The target was a DinB family protein with this sequence: MTAYVEAELDRLHPNRVLAREATSAAEYRAAWDAIEKQWGETIDRARRLPEAKLHERVDGEWSFVETQRHLLMAGDAWIGNAVLEEDAPYHSLGLPGGGVPAEASAKLLGLTLDAIPTLEEVLAPRLARMATMCRVVDELTEAELDRVCGRKPADLYPDKDYVVRRCLSVVLKEEAEHHRYAVRDLTVLEADTRTE

The starting design was a 78-residue minibinder with this sequence: SNVTLEEAKEIVRGMLKHVRRLKKIVDENGGEQWKKDMLDDMESWLEEVLAALEAGDEDIDMDRVQDAFFDSIEDFLD

Computed backbone of the complex, before any changes:
């Protein structure tokens, strides 16, 4: 992606900048607060569409529900497993990223790929994980940012030291980028609904 | 960072092992061509780095190599 396109995306989507540039505890907290607010508004927007639209893929991209499933898994892996070392961090409604075939990742993480949850069914665990992220950033100290996690986010990630600040930055990036995709696609779906 | 040439080679060999594991998973599970192409590009890049290190190139910036690898893997998996 060229420098011009990146600058235009930053201008149109300023939470990209907050997510990328956060370094202090206060900056991580501010970035999360902005992203959480933005998603709350977008989720309310999505609730006004018929449920069937929330399962449609626009131009082959993940549906709104699939996006929520993926963001659930990102939070479970980077926050629940790596940062918090929870005993059972991965919710079965998570959706793996697109790099490896989904079946291989699902087997490793205990995911139910063929589930077709309603928006509210996926939002229940997703919003709980977002509340977990909120607590993490609210309690964040500069020392916690530098802590090396005792776990990597998931099995297919390389063996290395995963630092808390890196785990937080990955979640902020995932949330901001997938939000950009979701708004683009909701705009299309809303236009289609208006012409029905 | 302050790694020896031999340590740099071992780091890159570990990265290659990881990429090759991912290629095997993608190949065995019917992955899309663009996923295979990304992994091929990463492998080719790391093979070039390893070849330069084996030739004694001490000017390779291993911090940049490691950062690029982790960013690429995270982009691939996310």
């Amino acid at each position: 992606m060229t420098a011009y396109v990146e600058a235009e995306l930053d201008r149109l989507h300023p939470n990209r900048v907050l997510a990328r540039e956060a370094t202090s505890a206060a900056e991580y907290r501010a970035a999360w607060d902005a992203i959480e607010k933005q998603w709350g508004e977008t989720i309310d927007r999505a609730r006004r569409l018929p449920e069937a639209k929330l399962h449609e893929r626009v131009d082959g991209e993940w549906s709104f529900v699939e996006t929520q499933r993926h963001l659930l898994m990102a939070g479970d892996a980077w926050i629940g497993n790596a940062v918090l070392e929870e005993d059972a961090p991965y919710h079965s409604l998570g959706l793996p990223g697109g790099g490896v075939p989904a079946e291989a990742s699902a087997k490793l993480l205990g995911l139910t790929l063929d589930a077709i949850p309603t928006l509210e069914e996926v939002l229940a665990p997703r919003l709980a994980r977002m509340a977990t992220m909120c607590r993490v950033v609210d309690e964040l100290t500069e020392a916690e940012l530098d802590r090396v996690c005792g776990r990597k986010p998931a099995d297919l990630y390389p063996d290395k030291d995963y630092v808390v600040r890196r785990c937080l930055s990955v979640v902020l990036k995932e949330e901001a980028e997938h939000h950009r995709y979701a708004v683009r696609d909701l705009t299309v779906l809303e236009a289609d609904t208006r012409t029905e | 960072s302050n790694v020896t040439l031999e340590e740099a080679k071992e780091i890159v060999r570990g990265m290659l092992k990881h990429v090759r594991r991912l290629k095997k998973i993608v190949d065995e599970n019917g992955g899309e061509q663009w996923k295979k192409d990304m992994l091929d590009d990463m492998e080719s890049w790391l093979e070039e780095v390893l070849a330069a290190l084996e030739a004694g190139d001490e000017d390779i910036d291993m911090d940049r190599v490691q950062d690029a690898f982790f960013d690429s893997i995270e982009d691939f998996l996310d």

The site centered on two target loops, Gly97 to Pro101 and Asp155 to Tyr162, bordered by helical residues including Trp78, Arg166, Val170, Lys173 and Glu174. Binder helices 1 and 3 each touched both loops, while helix 2 reached the first. All structures and outcomes here came from computed predictions, not from measurement.

## Variant 1: A68I

Binder Ala68, in helix 3, had no steady contact with the target. When A68I was introduced, predicted binding held level with the starting design, which remained the baseline. Isoleucine made no steady contact either, which probably explains the tolerance.

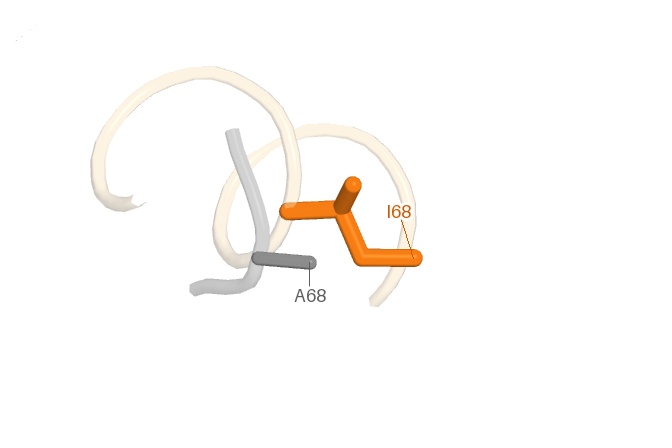
A68I, with the old side chain in gray and the new in orange; target residues, blue in other close-ups, are too distant to be drawn. Throughout, dashed lines are the polar contacts of just the one model drawn; a bond that most other predictions lack is treated as absent in the text.

## Variant 2: I25Y

Binder Ile25, in helix 1, rested against target Val100. I25Y was evaluated for its predicted effect on binding, and the call was unfavorable. The variant could not be placed reliably, so crowding by the larger ring is only a possible explanation.

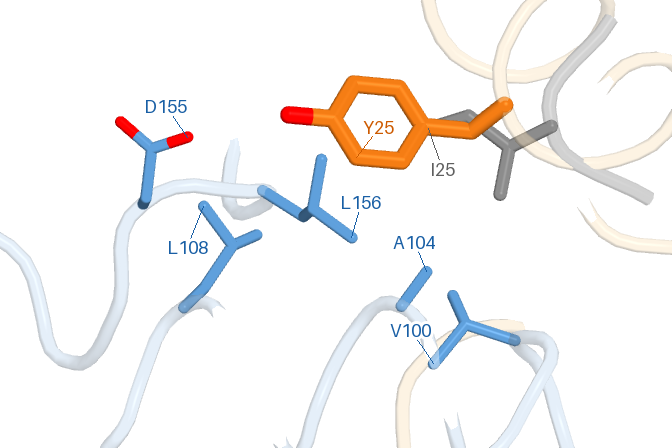
I25Y with target Val100, Ala104, Leu108, Asp155 and Leu156.

## Variant 3: H18D and N29I

In binder helix 1, His18 hydrogen-bonded to the backbone of target Leu156 and lay against Tyr157 and Pro158, while Asn29 touched target Pro101. In predicted binding, H18D with N29I versus the baseline gave a large advantage to the baseline. No dependable binding geometry emerged, and this variant alone could not apportion the blame.

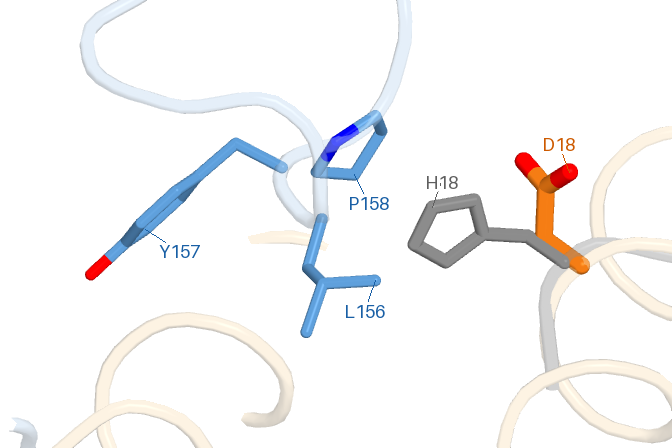
H18D laid onto the baseline pose, with target Leu156, Tyr157 and Pro158.

## Variant 4: L77Y

Binder Leu77, at the end of helix 3, nestled against target Leu156 and Tyr157. With L77Y in place, the binder was predicted to underperform the baseline badly. Its position on the target became uncertain, perhaps because a long, hydroxyl-tipped ring did not fit where leucine had.

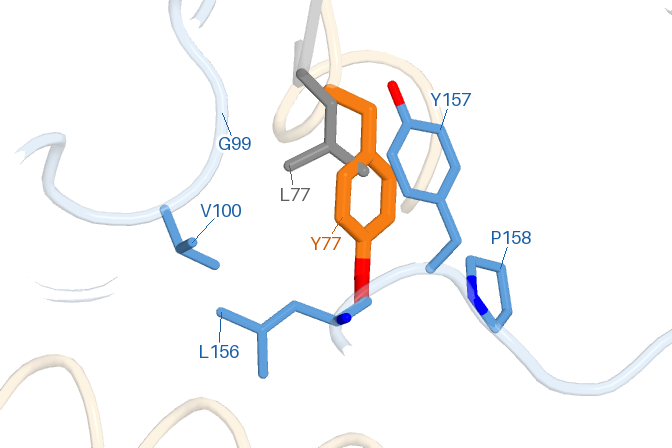
L77Y with target Gly99, Val100, Leu156, Tyr157 and Pro158.

## Variant 5: H18D

H18D alone replaced the binder histidine that met target Leu156, Tyr157 and Pro158. Introducing it gave much looser predicted binding, with no trustworthy arrangement of the complex. This substitution was therefore enough for a loss like that of variant 3. Aspartate lacks the ring and cannot donate a hydrogen bond to a backbone carbonyl, and either may have mattered.

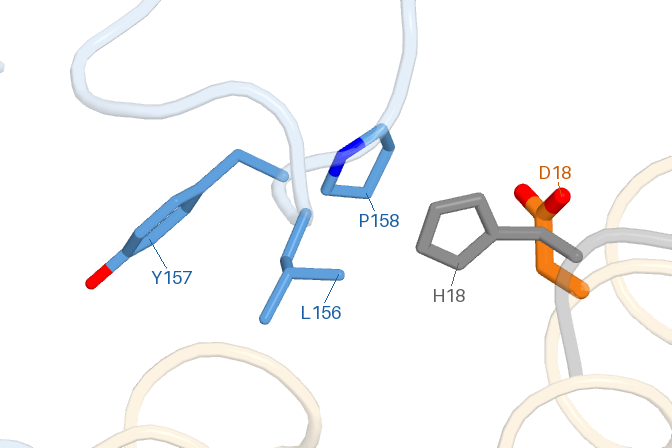
H18D with target Leu156, Tyr157 and Pro158.

## Variant 6: L22F

Binder Leu22, in helix 1, made a nonpolar contact with target Leu156. L22F was assessed for its effect on binding, and the computed call was strongly unfavorable. The model found no convincing placement. Since phenylalanine is also hydrophobic, size or shape was the likelier problem.

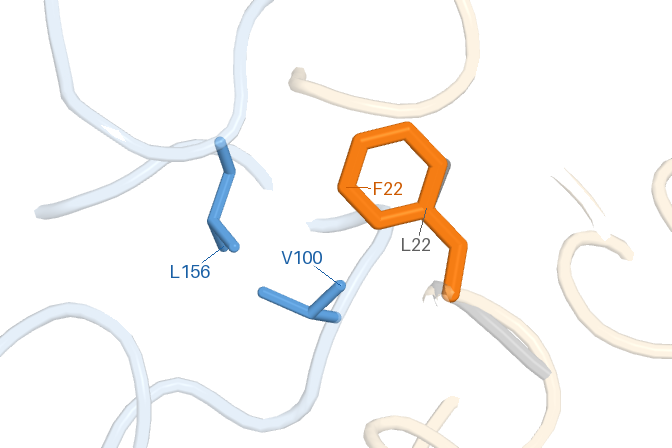
L22F laid onto the baseline pose, with target Val100 and Leu156.

## Variant 7: H18I and F76L

Binder His18 held the target's Leu156 loop, while Phe76 in helix 3 covered target Gly99 and Val100 and shared a backbone hydrogen bond with Gly99. Comparing H18I plus F76L with the baseline left the baseline far ahead in predicted binding. The new contacts could not be read reliably. Losing histidine's hydrogen bond or either ring could have been responsible.

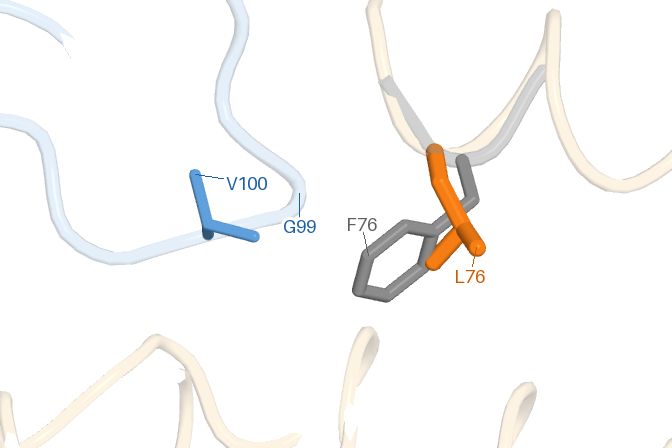
F76L laid onto the baseline pose, with target Gly99 and Val100.

## Variant 8: N29Y and A68I

Binder Asn29 touched only target Pro101, and Ala68 had no steady partner. With N29Y and A68I in place, the binder was predicted to outbind the baseline, and both were carried forward.

Tyr29 spread across target Pro101, Glu103 and Ala104. Binder Glu74 gained contact with target Tyr157 and a salt bridge to Lys160, while binder Asp71 lost its bridge to target Arg166. Because A68I alone had been neutral, the broad tyrosine ring probably supplied the gain.

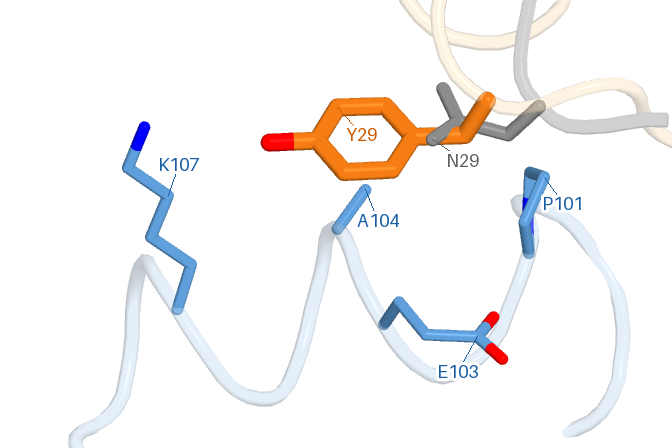
N29Y with target Pro101, Glu103, Ala104 and Lys107.

## Variant 9: L77K

L77K replaced the binder leucine lying against target Leu156 and Tyr157. Once it was introduced, modelled binding was much looser than in the new baseline, and the complex was poorly defined. Burying a charge was probably costly. Together with L77Y, this suggested a need for a nonpolar side chain of about leucine's size.

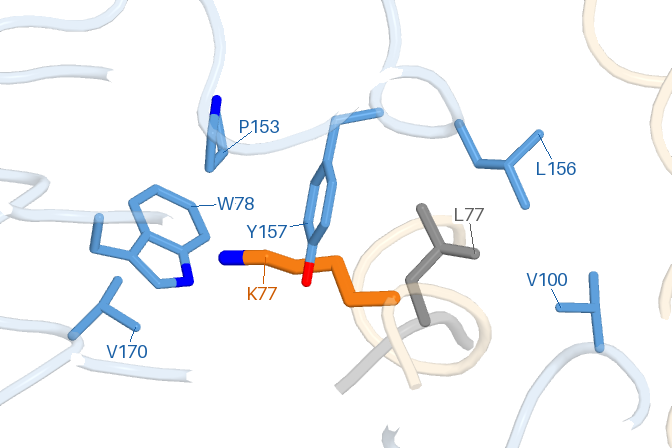
L77K laid onto the baseline pose, with target Trp78, Val100, Pro153, Leu156, Tyr157 and Val170.

## Variant 10: I73L

Binder Ile73, in helix 3, leaned on target Pro158. I73L was evaluated, and the predicted effect on binding was unfavorable. Leucine still reached Pro158, but binder Ile25 lost contact with target Val100. The altered branching may have shifted the helices, though the local contacts did not explain the result.

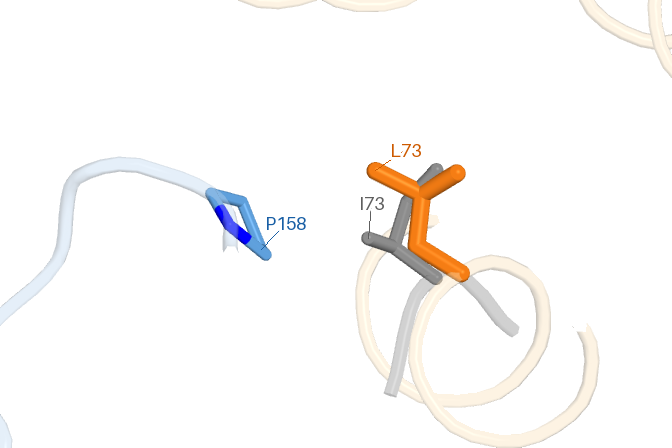
I73L with target Pro158.

## Variant 11: D78G

In the baseline, the binder's terminal Asp78 hydrogen-bonded to target Tyr157 and, backbone to backbone, to Gly98, but sat near the like charge of Glu174. D78G versus the baseline was a tie in predicted binding, so aspartate stayed. Glycine made only a backbone hydrogen bond to target His70. Relief from repulsion may have offset the lost bonds.

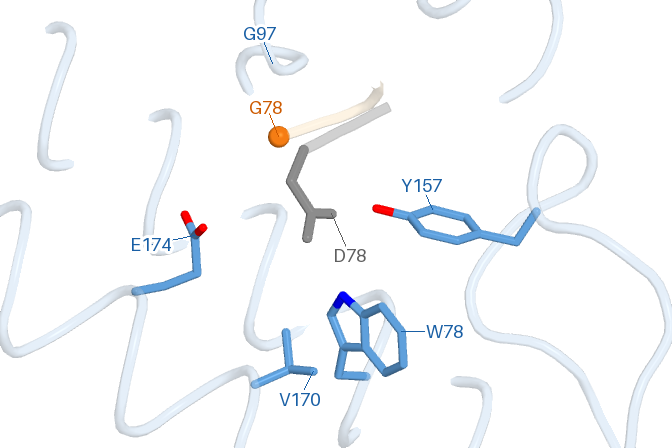
D78G with target Trp78, Gly97, Tyr157, Val170 and Glu174.

## Variant 12: F69L and F70M

In binder helix 3, Phe69 and Phe70 both touched target Pro158, and Phe70 also reached Lys160. With F69L and F70M in place, the binder was predicted to fall behind the baseline.

Leu69 made no steady contact, while Met70 kept both partners and added target Tyr162. Binder Asp71 regained its salt bridge to target Arg166, but binder Glu74 lost its bridge to Lys160, and binder Ile25 parted from Leu156. Thinner packing around Pro158 was a plausible cause, although neither substitution was isolated.

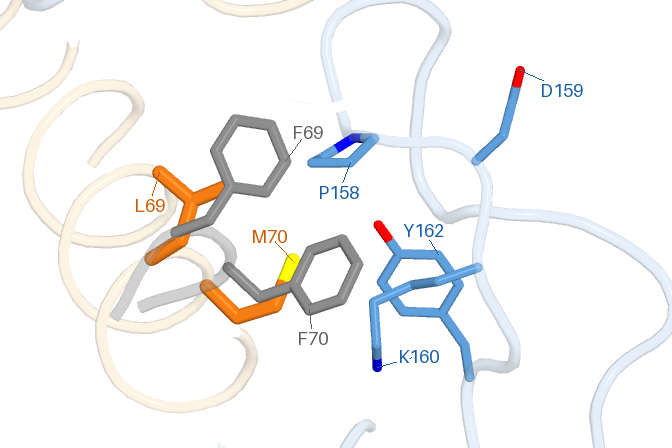
F69L and F70M with target Pro158, Asp159, Lys160 and Tyr162.

## Variant 13: D78L

D78L replaced the binder aspartate that bonded to target Gly98 and Tyr157 beside Glu174. Introducing it gave much tighter predicted binding, and this became the baseline.

Leu78 settled against target Trp78, Val170 and Glu174. Binder Glu74 also reached that tryptophan, and binder Asp75 formed a salt bridge with target Lys173, though binder Ile25 lost its contacts with Val100 and Leu156. Glycine had removed the charge without a net benefit, so the added nonpolar packing probably made the difference.

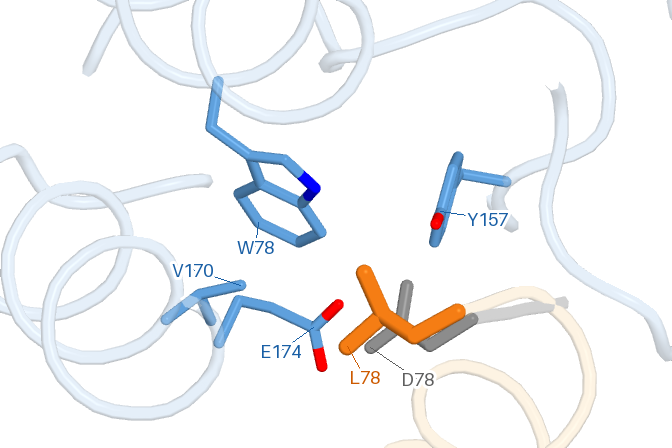
D78L with target Trp78, Tyr157, Val170 and Glu174.

## Variant 14: M38F

Binder Met38, in helix 2, had no lasting contact with the target. M38F was evaluated for its predicted effect on binding, and the call was favorable, so it was kept. Phe38 likewise stayed off the target, although binder Leu77 gained contact with target Val100. Better packing within the binder is possible, but the contacts did not establish a cause.

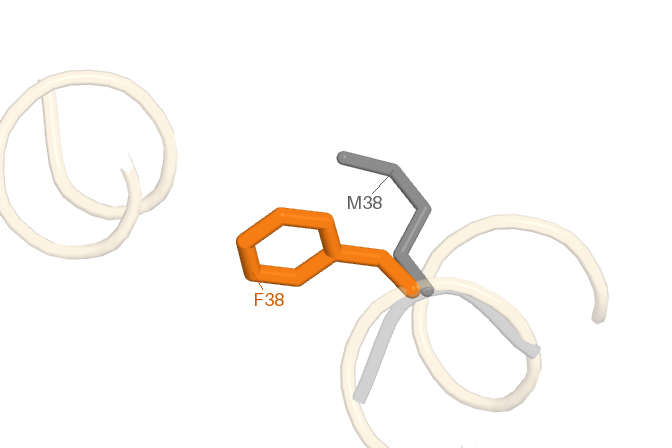
M38F, with no target residue near enough to be drawn.

## Variant 15: K35S

Binder Lys35, in helix 2, hydrogen-bonded to the backbone of target Gly98 and Gly99 and lay against Gly99. K35S versus the baseline gave the variant the advantage in predicted binding, and it was carried forward.

Ser35 kept both interactions with Gly99. Binder Trp34 now also touched that glycine, and binder Leu78 gained a backbone hydrogen bond with target Gly98. The shorter side chain may have let the loop sit closer.

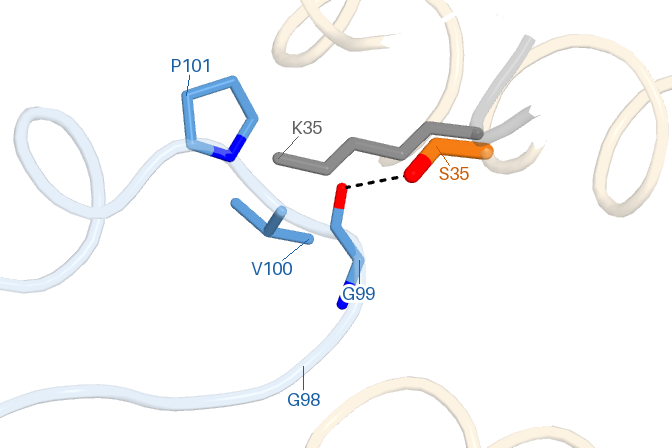
K35S with target Gly98, Gly99, Val100 and Pro101.

## Variant 16: F70V and L78I

Binder Phe70 touched target Pro158 and Lys160, while binder Leu78 met target Trp78, Val170 and Glu174 and bonded to Gly98. With F70V and L78I in place, the binder was predicted to underperform the baseline.

Val70 retained only Lys160, and Ile78 only Glu174. Binder Ile25 regained target Leu156, but helix 1 lost contacts with Pro158 and Val100 and a hydrogen bond to Asp155. Both beta-branched replacements seemed to cover less of the target, and their effects could not be separated.

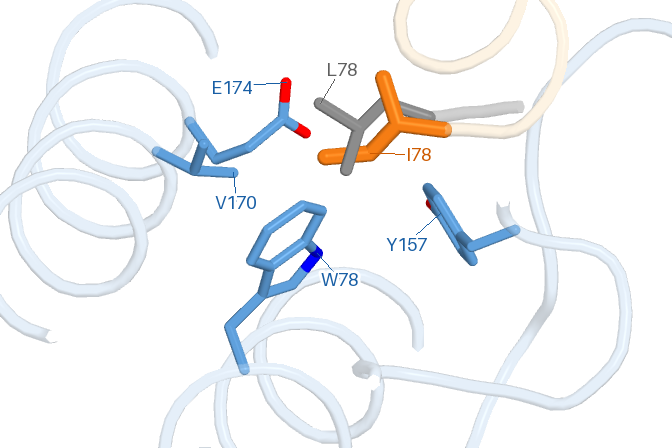
L78I with target Trp78, Tyr157, Val170 and Glu174.

## Variant 17: H18R

Binder His18 still bonded to the backbone of target Leu156 and rested on Tyr157 and Pro158. When H18R was introduced, predicted binding loosened.

Arg18 bonded to the backbone of target Asp155 and Leu156, but gave up the ring's packing and brought positive charge near target Lys152. Binder Arg21 lost its hydrogen bond to the Asp155 backbone, and binder Val26 lost target Val100. Hydrogen bonding alone apparently could not replace histidine's fit.

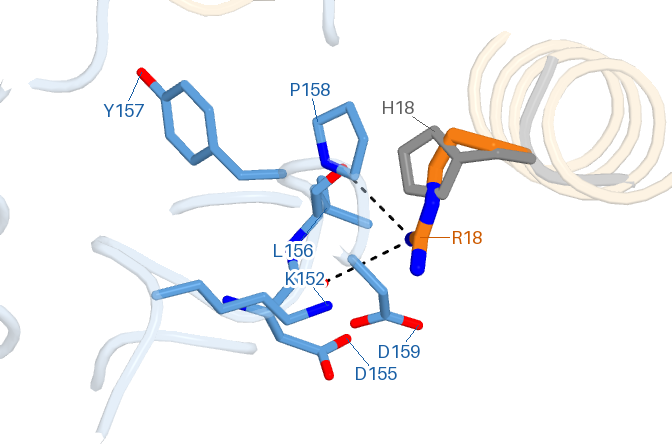
H18R with target Lys152 and Asp155 through Asp159.

## The best design

Variant 15 was the best overall, with this sequence: SNVTLEEAKEIVRGMLKHVRRLKKIVDEYGGEQWSKDFLDDMESWLEEVLAALEAGDEDIDMDRVQDIFFDSIEDFLL

It carried N29Y, K35S, M38F, A68I and D78L. Its interface was modelled with confidence, and it was predicted to bind far better than the start.

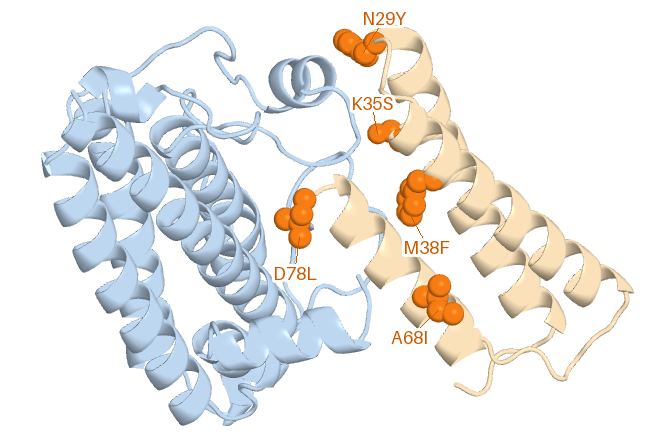
The final complex, with the target in pale blue, the binder in pale orange and side chains that differ from the start as orange spheres.

## What the predictions favored

Against the target's Leu156 to Pro158 stretch, the predictions favored histidine at binder position 18, offering both a ring and a hydrogen bond, with leucines at 22 and 77 and isoleucine at 73. Phenylalanines at 69 and 70 also appeared useful, though they were changed only in double substitutions.

Along the target's Gly98 to Ala104 stretch, the preferred binder had a broad aromatic side chain at 29, a small hydrogen-bonding one at 35, and the original Phe76. Away from the interface, phenylalanine helped at 38, while 68 accepted alanine or isoleucine.

The largest predicted gain came from a terminal leucine against target Trp78 and Val170. Binder Arg21, Glu74 and Asp75 supplied salt bridges to target Asp155, Lys160, Arg166 and Lys173, but were never varied. The predictions argued against aspartate or arginine at binder position 18, lysine at 77, and bulky rings at 22, 25 or 77.